# Designing a minibinder against an HxlR family regulator

The target was an HxlR family DNA-binding transcriptional regulator from Nonomuraea maritima.

Target sequence: MSGGRAWTSPRCPVARTVDLVGDKWSLLIIRDAFDGIRRFSQFQRNLGVAKNILSDRLRNLVDAGILAIQPASDGSSYREYVLTSKGKDLFDVVVSLRQWGQEHAYAPGEDYVRLVDRTTDEPIPRLTYMTPDGSTVRADDTRVRKSSD

Starting binder sequence: SDEIDKAAAAGDLELLEKLLREFFNDFIAKVGNEEFYKPIFDSQLKDVKNASGIELEDLVLDMVYFFIFEEYKRLN

Predicted structure:
């Protein structure tokens, strides 16, 4: 992202990410793009979002290099919005949102759609952070280092 | 754009075509390059005239926002 943007907290990578994708519709557009949604009308129908809001969010994601506009894969004259390599790197973010939601945002017995491995049909496991010696890293084991040296 | 959306929802192809041609003419007045854009518009309009129901509404929306984004890109 260019250095001309007014960042909420310039030295915080979490804040920079939130500035780029941290609104409801941007995250849902990214989820839909992973699900193969590509056309403006398909996003609008799937999300039920106002057209001017959708247009604005898609433009912002393109300007941020997260989506790209390309010719339709079927040879038609329409455009498709597809994830870039930068956008594809948000996969872990989307999966983490999904897994947190499955655990905390459903009433007992409520059904939800699942993300599974294409080959094994098994749920996607949670990320685990480990030191080189194999120890699991938990939140209490971490701190944010703010001093420059 | 409300009138285009209403014509598409009503399936009024005659009014829709008129409105889409007016929309395209306004686009060309601002952006130019009719030689490049006219074949695209004609192809999209053909698809619209052969569609109905939800498919018609979706094609019209995709068509309109194709040109809106092209206008933004060319004028910014």
């Amino acid at each position: 992202m260019s250095g001309g943007r007014a960042w909420t907290s310039p030295r915080c990578p979490v804040a920079r990410t939130v500035d780029l994708v941290g609104d409801k519709w941007s995250l849902l557009i990214i989820r839909d793009a992973f699900d193969g949604i590509r056309r403006f009308s398909q996003f609008q129908r799937n999300l039920g979002v106002a057209k001017n809001i959708l247009s604005d969010r898609l433009r912002n994601l393109v300007d941020a290099g997260i989506l790209a506009i390309q010719p339709a894969s079927d040879g038609s004259s329409y455009r498709e919005y597809v994830l870039t390599s930068k956008g594809k790197d948000l996969f872990d973010v989307v999966v983490s949102l999904r897994q947190w939601g499955q655990e905390h945002a459903y009433a007992p017995g409520e059904d939800y759609v699942r993300l599974v491995d294409r080959t094994t049909d098994e749920p996607i496991p949670r990320l685990t952070y480990m030191t080189p010696d194999g120890s699991t890293v938990r939140a209490d084991d971490t701190r944010v280092r703010k001093s420059s040296d | 754009s409300d009138e285009i959306d209403k014509a598409a929802a009503a399936g009024d192809l005659e009014l829709l075509e008129k409105l889409l041609r007016e929309f395209f003419n306004d686009f060309i007045a601002k952006v130019g390059n009719e030689e490049f854009y006219k074949p695209i518009f004609d192809s999209q309009l053909k698809d619209v005239k052969n569609a109905s129901g939800i498919e018609l509404e979706d094609l019209v929306l995709d068509m309109v926002y194709f040109f809106i984004f092209e206008e933004y890109k060319r004028l910014n």

Nothing was measured in an assay: all structures and effects on binding were a model's predictions.

## The binder's fourth helix

The first design made the mutation F66K, replacing a binder ring that lay against target R79. Predicted affinity was far lower, and no bound arrangement could be modelled with confidence. A phenylalanine can rest against arginine's flat end, whereas lysine probably removed that surface and brought like charges together.

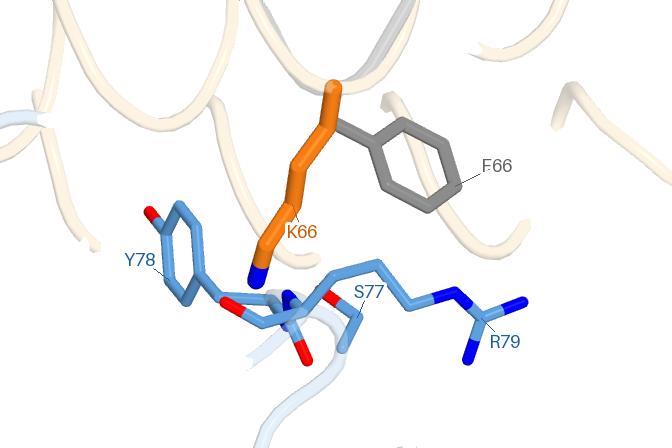
F66K overlaid on the parent's pose near target S77, Y78 and R79, with the old side chain gray, the new one orange and target residues blue. Each close-up shows one of several predicted models, with close polar atoms joined by dashes; the text goes by what most predictions agree on, which may be fewer bonds.

I54M and D58E changed two neighbors of target R45: I54 packed against it, while D58 formed a salt bridge with it and touched target S41. The pair was computed to be unfavorable. E58 kept the aspartate's contacts, but M54 only grazed the arginine. Looser packing or the greater flexibility of both side chains may have been responsible.

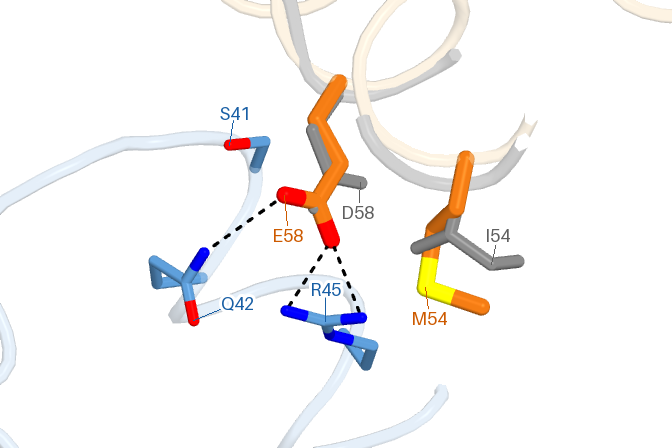
I54M and D58E beside target S41, Q42 and R45.

M63Q replaced a methionine that scarcely reached target Y78. Predicted affinity was higher, and this design became the parent. Q63 itself made no lasting target contact. Elsewhere, binder Q44 and L59 lost their packing against target Y78, while binder Q44 met target S77 and binder D47 hydrogen-bonded to that serine's side chain and backbone. Any benefit therefore seemed indirect.

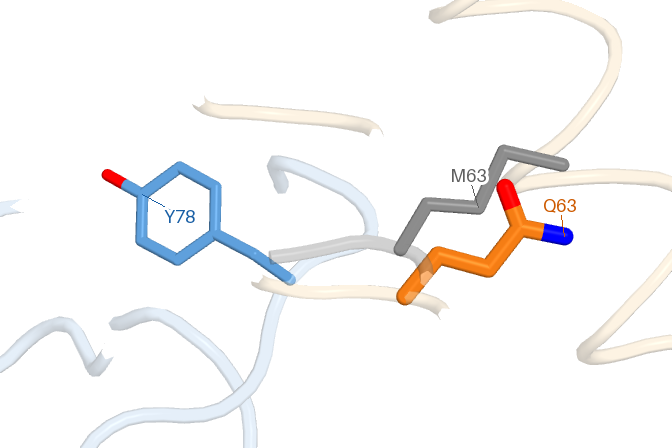
M63Q near target Y78.

Next came I54Y with D58S. In this parent, I54 only brushed target R45, while D58 paired with its charge, touched target S41 and hydrogen-bonded to target Q42. The result was computed to be strongly unfavorable. Y54 found no steady partner, S58 offered only a hydrogen bond to the arginine, and binder contacts shifted from target S77 back to Y78. Losing the salt bridge was a plausible cause, though neither mutation was tested alone.

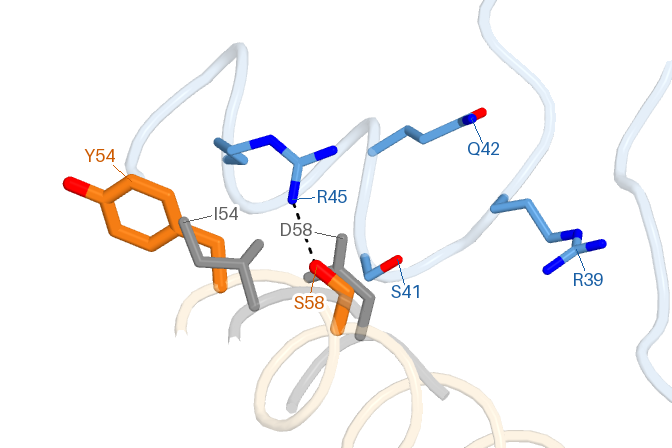
I54Y and D58S with target R39, S41, Q42 and R45.

## The end of the fourth helix

E55K and K73Y replaced two residues with no steady hold on the target. Predicted affinity rose, and both mutations joined Q63 in the parent. K55 remained without a partner, but Y73 hydrogen-bonded to target D63 and packed against target I69. Binder Q44 and D47 also moved from target S77 to Y78, and binder I54 settled against target R45. Tyrosine, whose ring and hydroxyl suit a mixed nonpolar and acidic patch, seemed the likelier contributor, although its effect was not isolated.

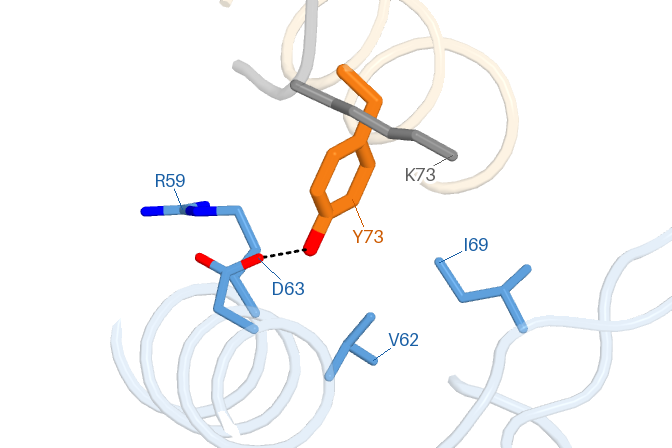
K73Y among target R59, V62, D63 and I69.

D58E was then combined with Y73D, altering both the aspartate at target S41, Q42 and R45 and the tyrosine at target D63 and I69. This design had lower predicted affinity. E58 retained the same partners, D73 had none, and binder D47 lost its hydrogen bond to target Y78. Exchanging the ring for a short acid near target D63 probably hurt, though D58E may also have carried a cost.

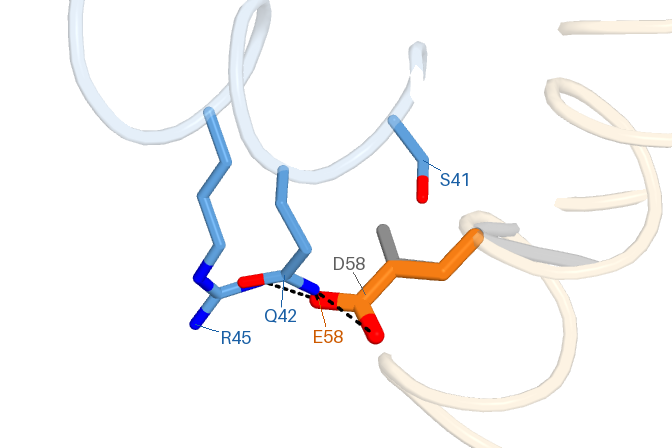
D58E beside target S41, Q42 and R45.

E70P replaced a glutamate in marginal contact with target R79. It was computed to be highly unfavorable, leaving no reliable model of the complex. Proline lacks the backbone hydrogen a helix needs, so it likely distorted the helix carrying most of the interface.

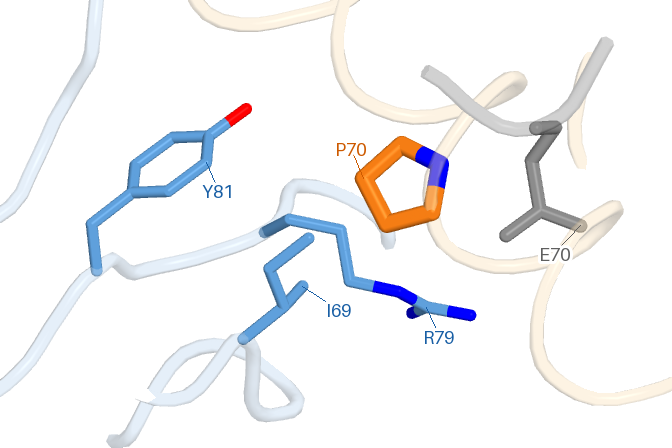
E70P overlaid on the parent's pose near target I69, R79 and Y81.

## The periphery of the interface

Q63M restored the original methionine where glutamine was just brushing target Y78. Predicted affinity was essentially unchanged, and the parent kept Q63. Methionine made equally marginal contact. The earlier advantage of glutamine thus seemed to depend on the surrounding sequence, in a way the contacts did not explain.

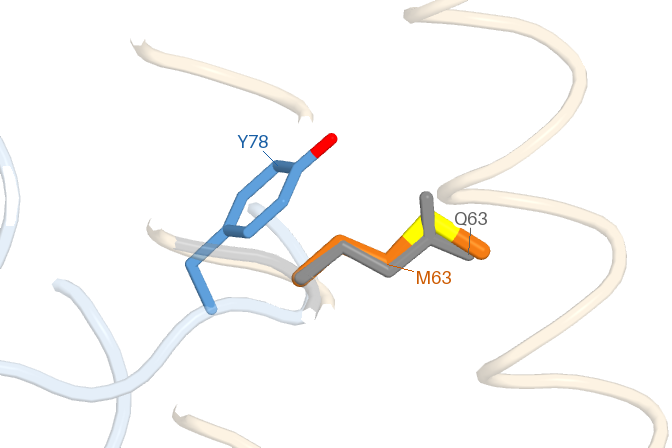
Q63M near target Y78.

N25D, in the second helix, and L56Q, in the fourth, changed residues without stable target contacts. Together they were computed to be neutral and were not carried forward. Neither new side chain engaged the target. Binder S43 and Q44 gained contacts with target S77 as binder D47 lost its bond to target Y78, perhaps an even trade.

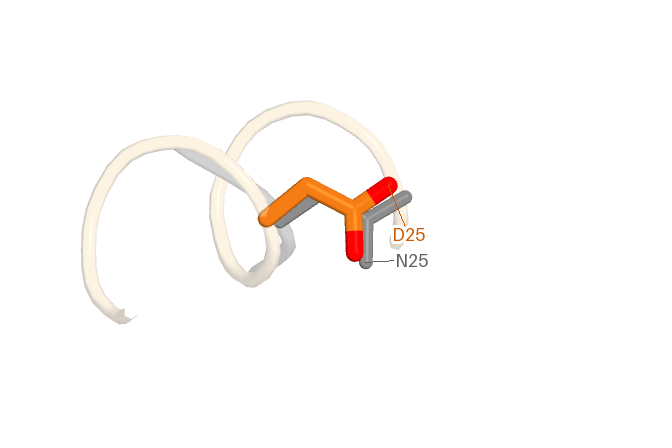
N25D, with no target residue close enough to draw.

## The aromatic face and its neighbors

L59A and Y72D removed a leucine that, in this parent, packed against target Y78 and a tyrosine that lay along target R59. Predicted affinity fell sharply. A59 hardly reached its partner. D72 still touched the arginine and added a salt bridge, but binder Y73 lost hold of target D63 and I69. The new charge pair apparently could not make up for these losses.

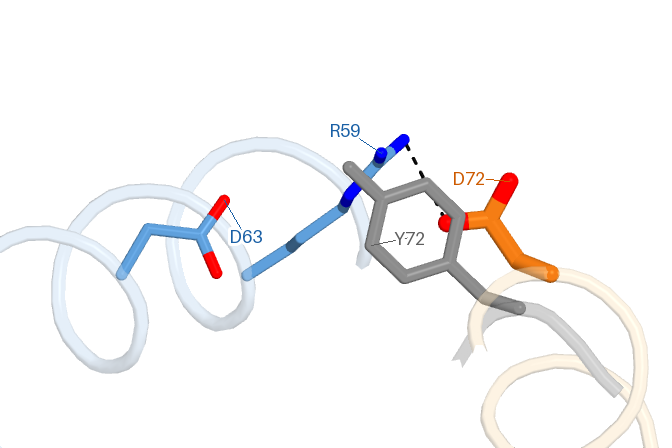
Y72D with target R59 and D63.

F69W enlarged a ring nestled among target F40, S55, L58, R59, I69 and Y81. The mutation was computed to be unfavorable. W69 reached target V62 but lost target F40 and S55, and binder Y73 came away from target I69. The bulkier indole probably could not sit in this pocket as phenylalanine did.

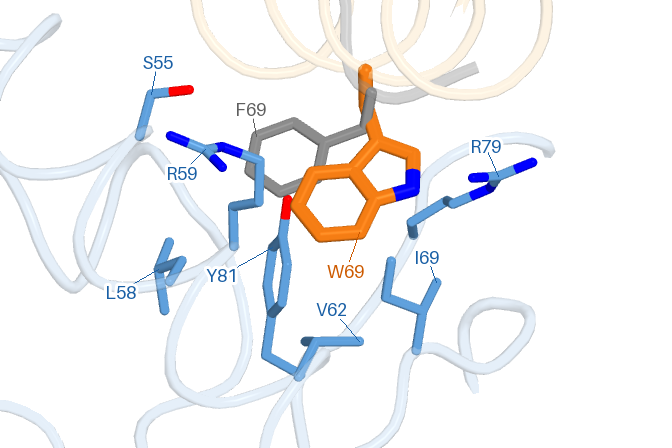
F69W among target S55, L58, R59, V62, I69, R79 and Y81.

L59D put an acid in place of the leucine resting on target Y78. Predicted affinity was much lower, and the binder could not be confidently placed. Aspartate is costly to shield from water and likely made a poor substitute for nonpolar packing against the ring.

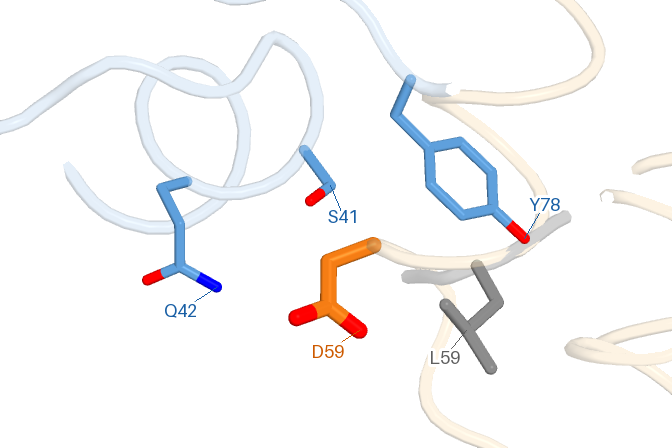
L59D overlaid on the parent's pose near target S41, Q42 and Y78.

D58Q and Y65W changed the aspartate at target S41, Q42 and R45 and a tyrosine packed against target F40, K51 and S55. The combination lowered predicted affinity. W65 kept its neighbors and added a hydrogen bond to target S55, while Q58 retained only target S41. Binder F69 lost target F40, and binder S43 and Q44 picked up target S77. The missing salt bridge may have outweighed the gains, but the larger ring could also have contributed.

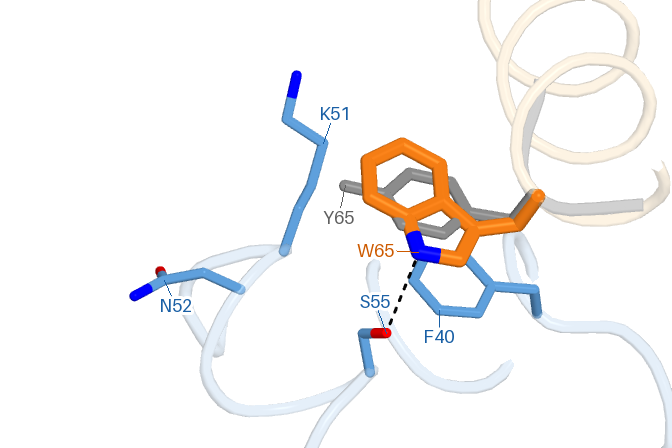
Y65W with target F40, K51, N52 and S55.

## The target's loops at R39 and Y78

L59K was paired with D62A. Both original residues touched target Y78, and D62 also formed a salt bridge with target R39 and hydrogen bonds with the backbone and side chain of target S41. This design was computed to be strongly unfavorable and gave no trustworthy bound structure. Either charging the leucine's site or erasing the aspartate's network could have accounted for that.

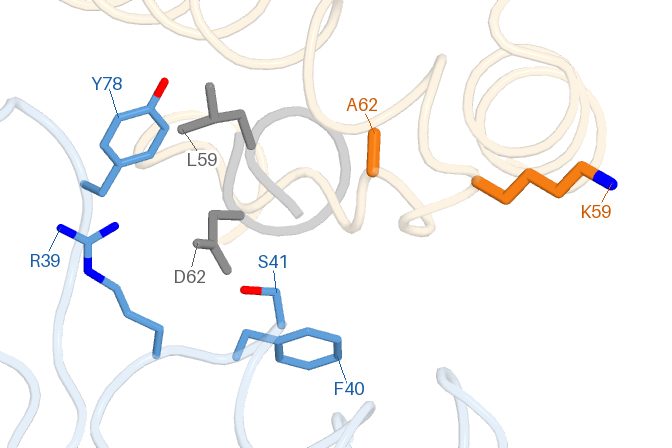
L59K and D62A overlaid on the parent's pose near target R39, F40, S41 and Y78.

D62F and Y72W replaced that same aspartate and the tyrosine against target R59. Predicted affinity dropped steeply, and the binding geometry was uncertain. Phenylalanine could supply neither the charge nor the hydrogen bonds of D62, a likely explanation, though the role of W72 was unresolved.

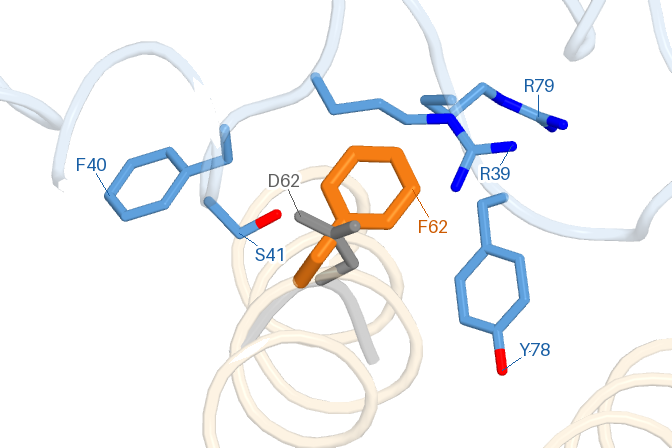
D62F overlaid on the parent's pose near target R39, F40, S41, Y78 and R79.

D47L, in the third helix, replaced an aspartate hydrogen-bonded to target Y78. It was computed to be very unfavorable, with no dependable placement of the binder. That bond had disappeared without penalty in the N25D and L56Q design, so its loss alone did not explain the result. The aspartate may also have supported the binder's local structure.

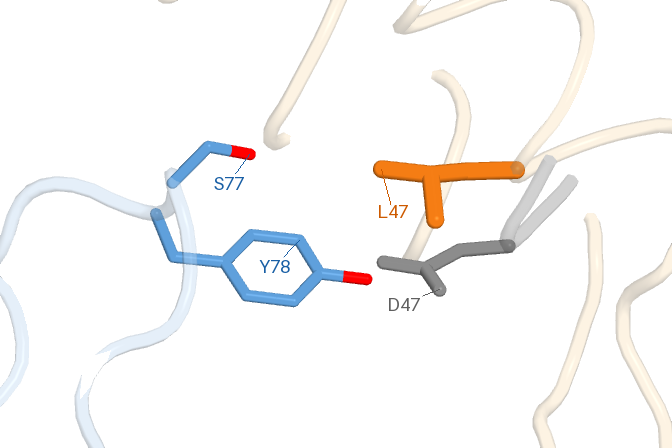
D47L overlaid on the parent's pose near target S77 and Y78.

## The whole interface

The best design carried E55K, M63Q and K73Y, and its predicted affinity was far higher than that of the starting binder.

Final binder sequence: SDEIDKAAAAGDLELLEKLLREFFNDFIAKVGNEEFYKPIFDSQLKDVKNASGIKLEDLVLDQVYFFIFEEYYRLN

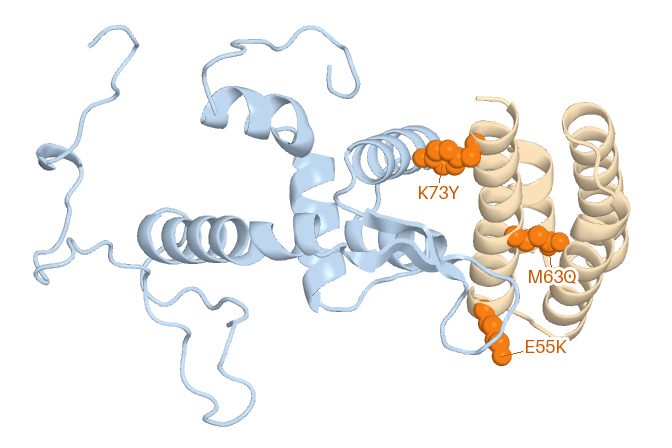
The final complex, with the target pale blue, the binder pale orange and the side chains changed by E55K, M63Q and K73Y as orange spheres.

The predictions favored an intact fourth helix presenting short acids beside a nonpolar and aromatic face. Binder D58 paired with target R45, and binder D62 engaged target R39 and S41. Binder L59 supplied nonpolar packing against target Y78, with binder D47 as a polar partner. Binder I54 and L61 added packing and binder D5 paired with target K51, although L61 and D5 were never varied.

Among the binder's rings, the predictions favored F66 against target R79, phenylalanine over tryptophan in the pocket around position 69, and designs with tyrosine at 65, 72 and 73, the last reaching target D63 and I69. They disfavored proline within the helix, charged replacements for these packing residues, and designs that lengthened or neutralized D58 or removed D47 or D62. An added salt bridge or hydrogen bond did not raise predicted affinity in designs that also gave up the packing of L59 and Y73 or the charge of D58.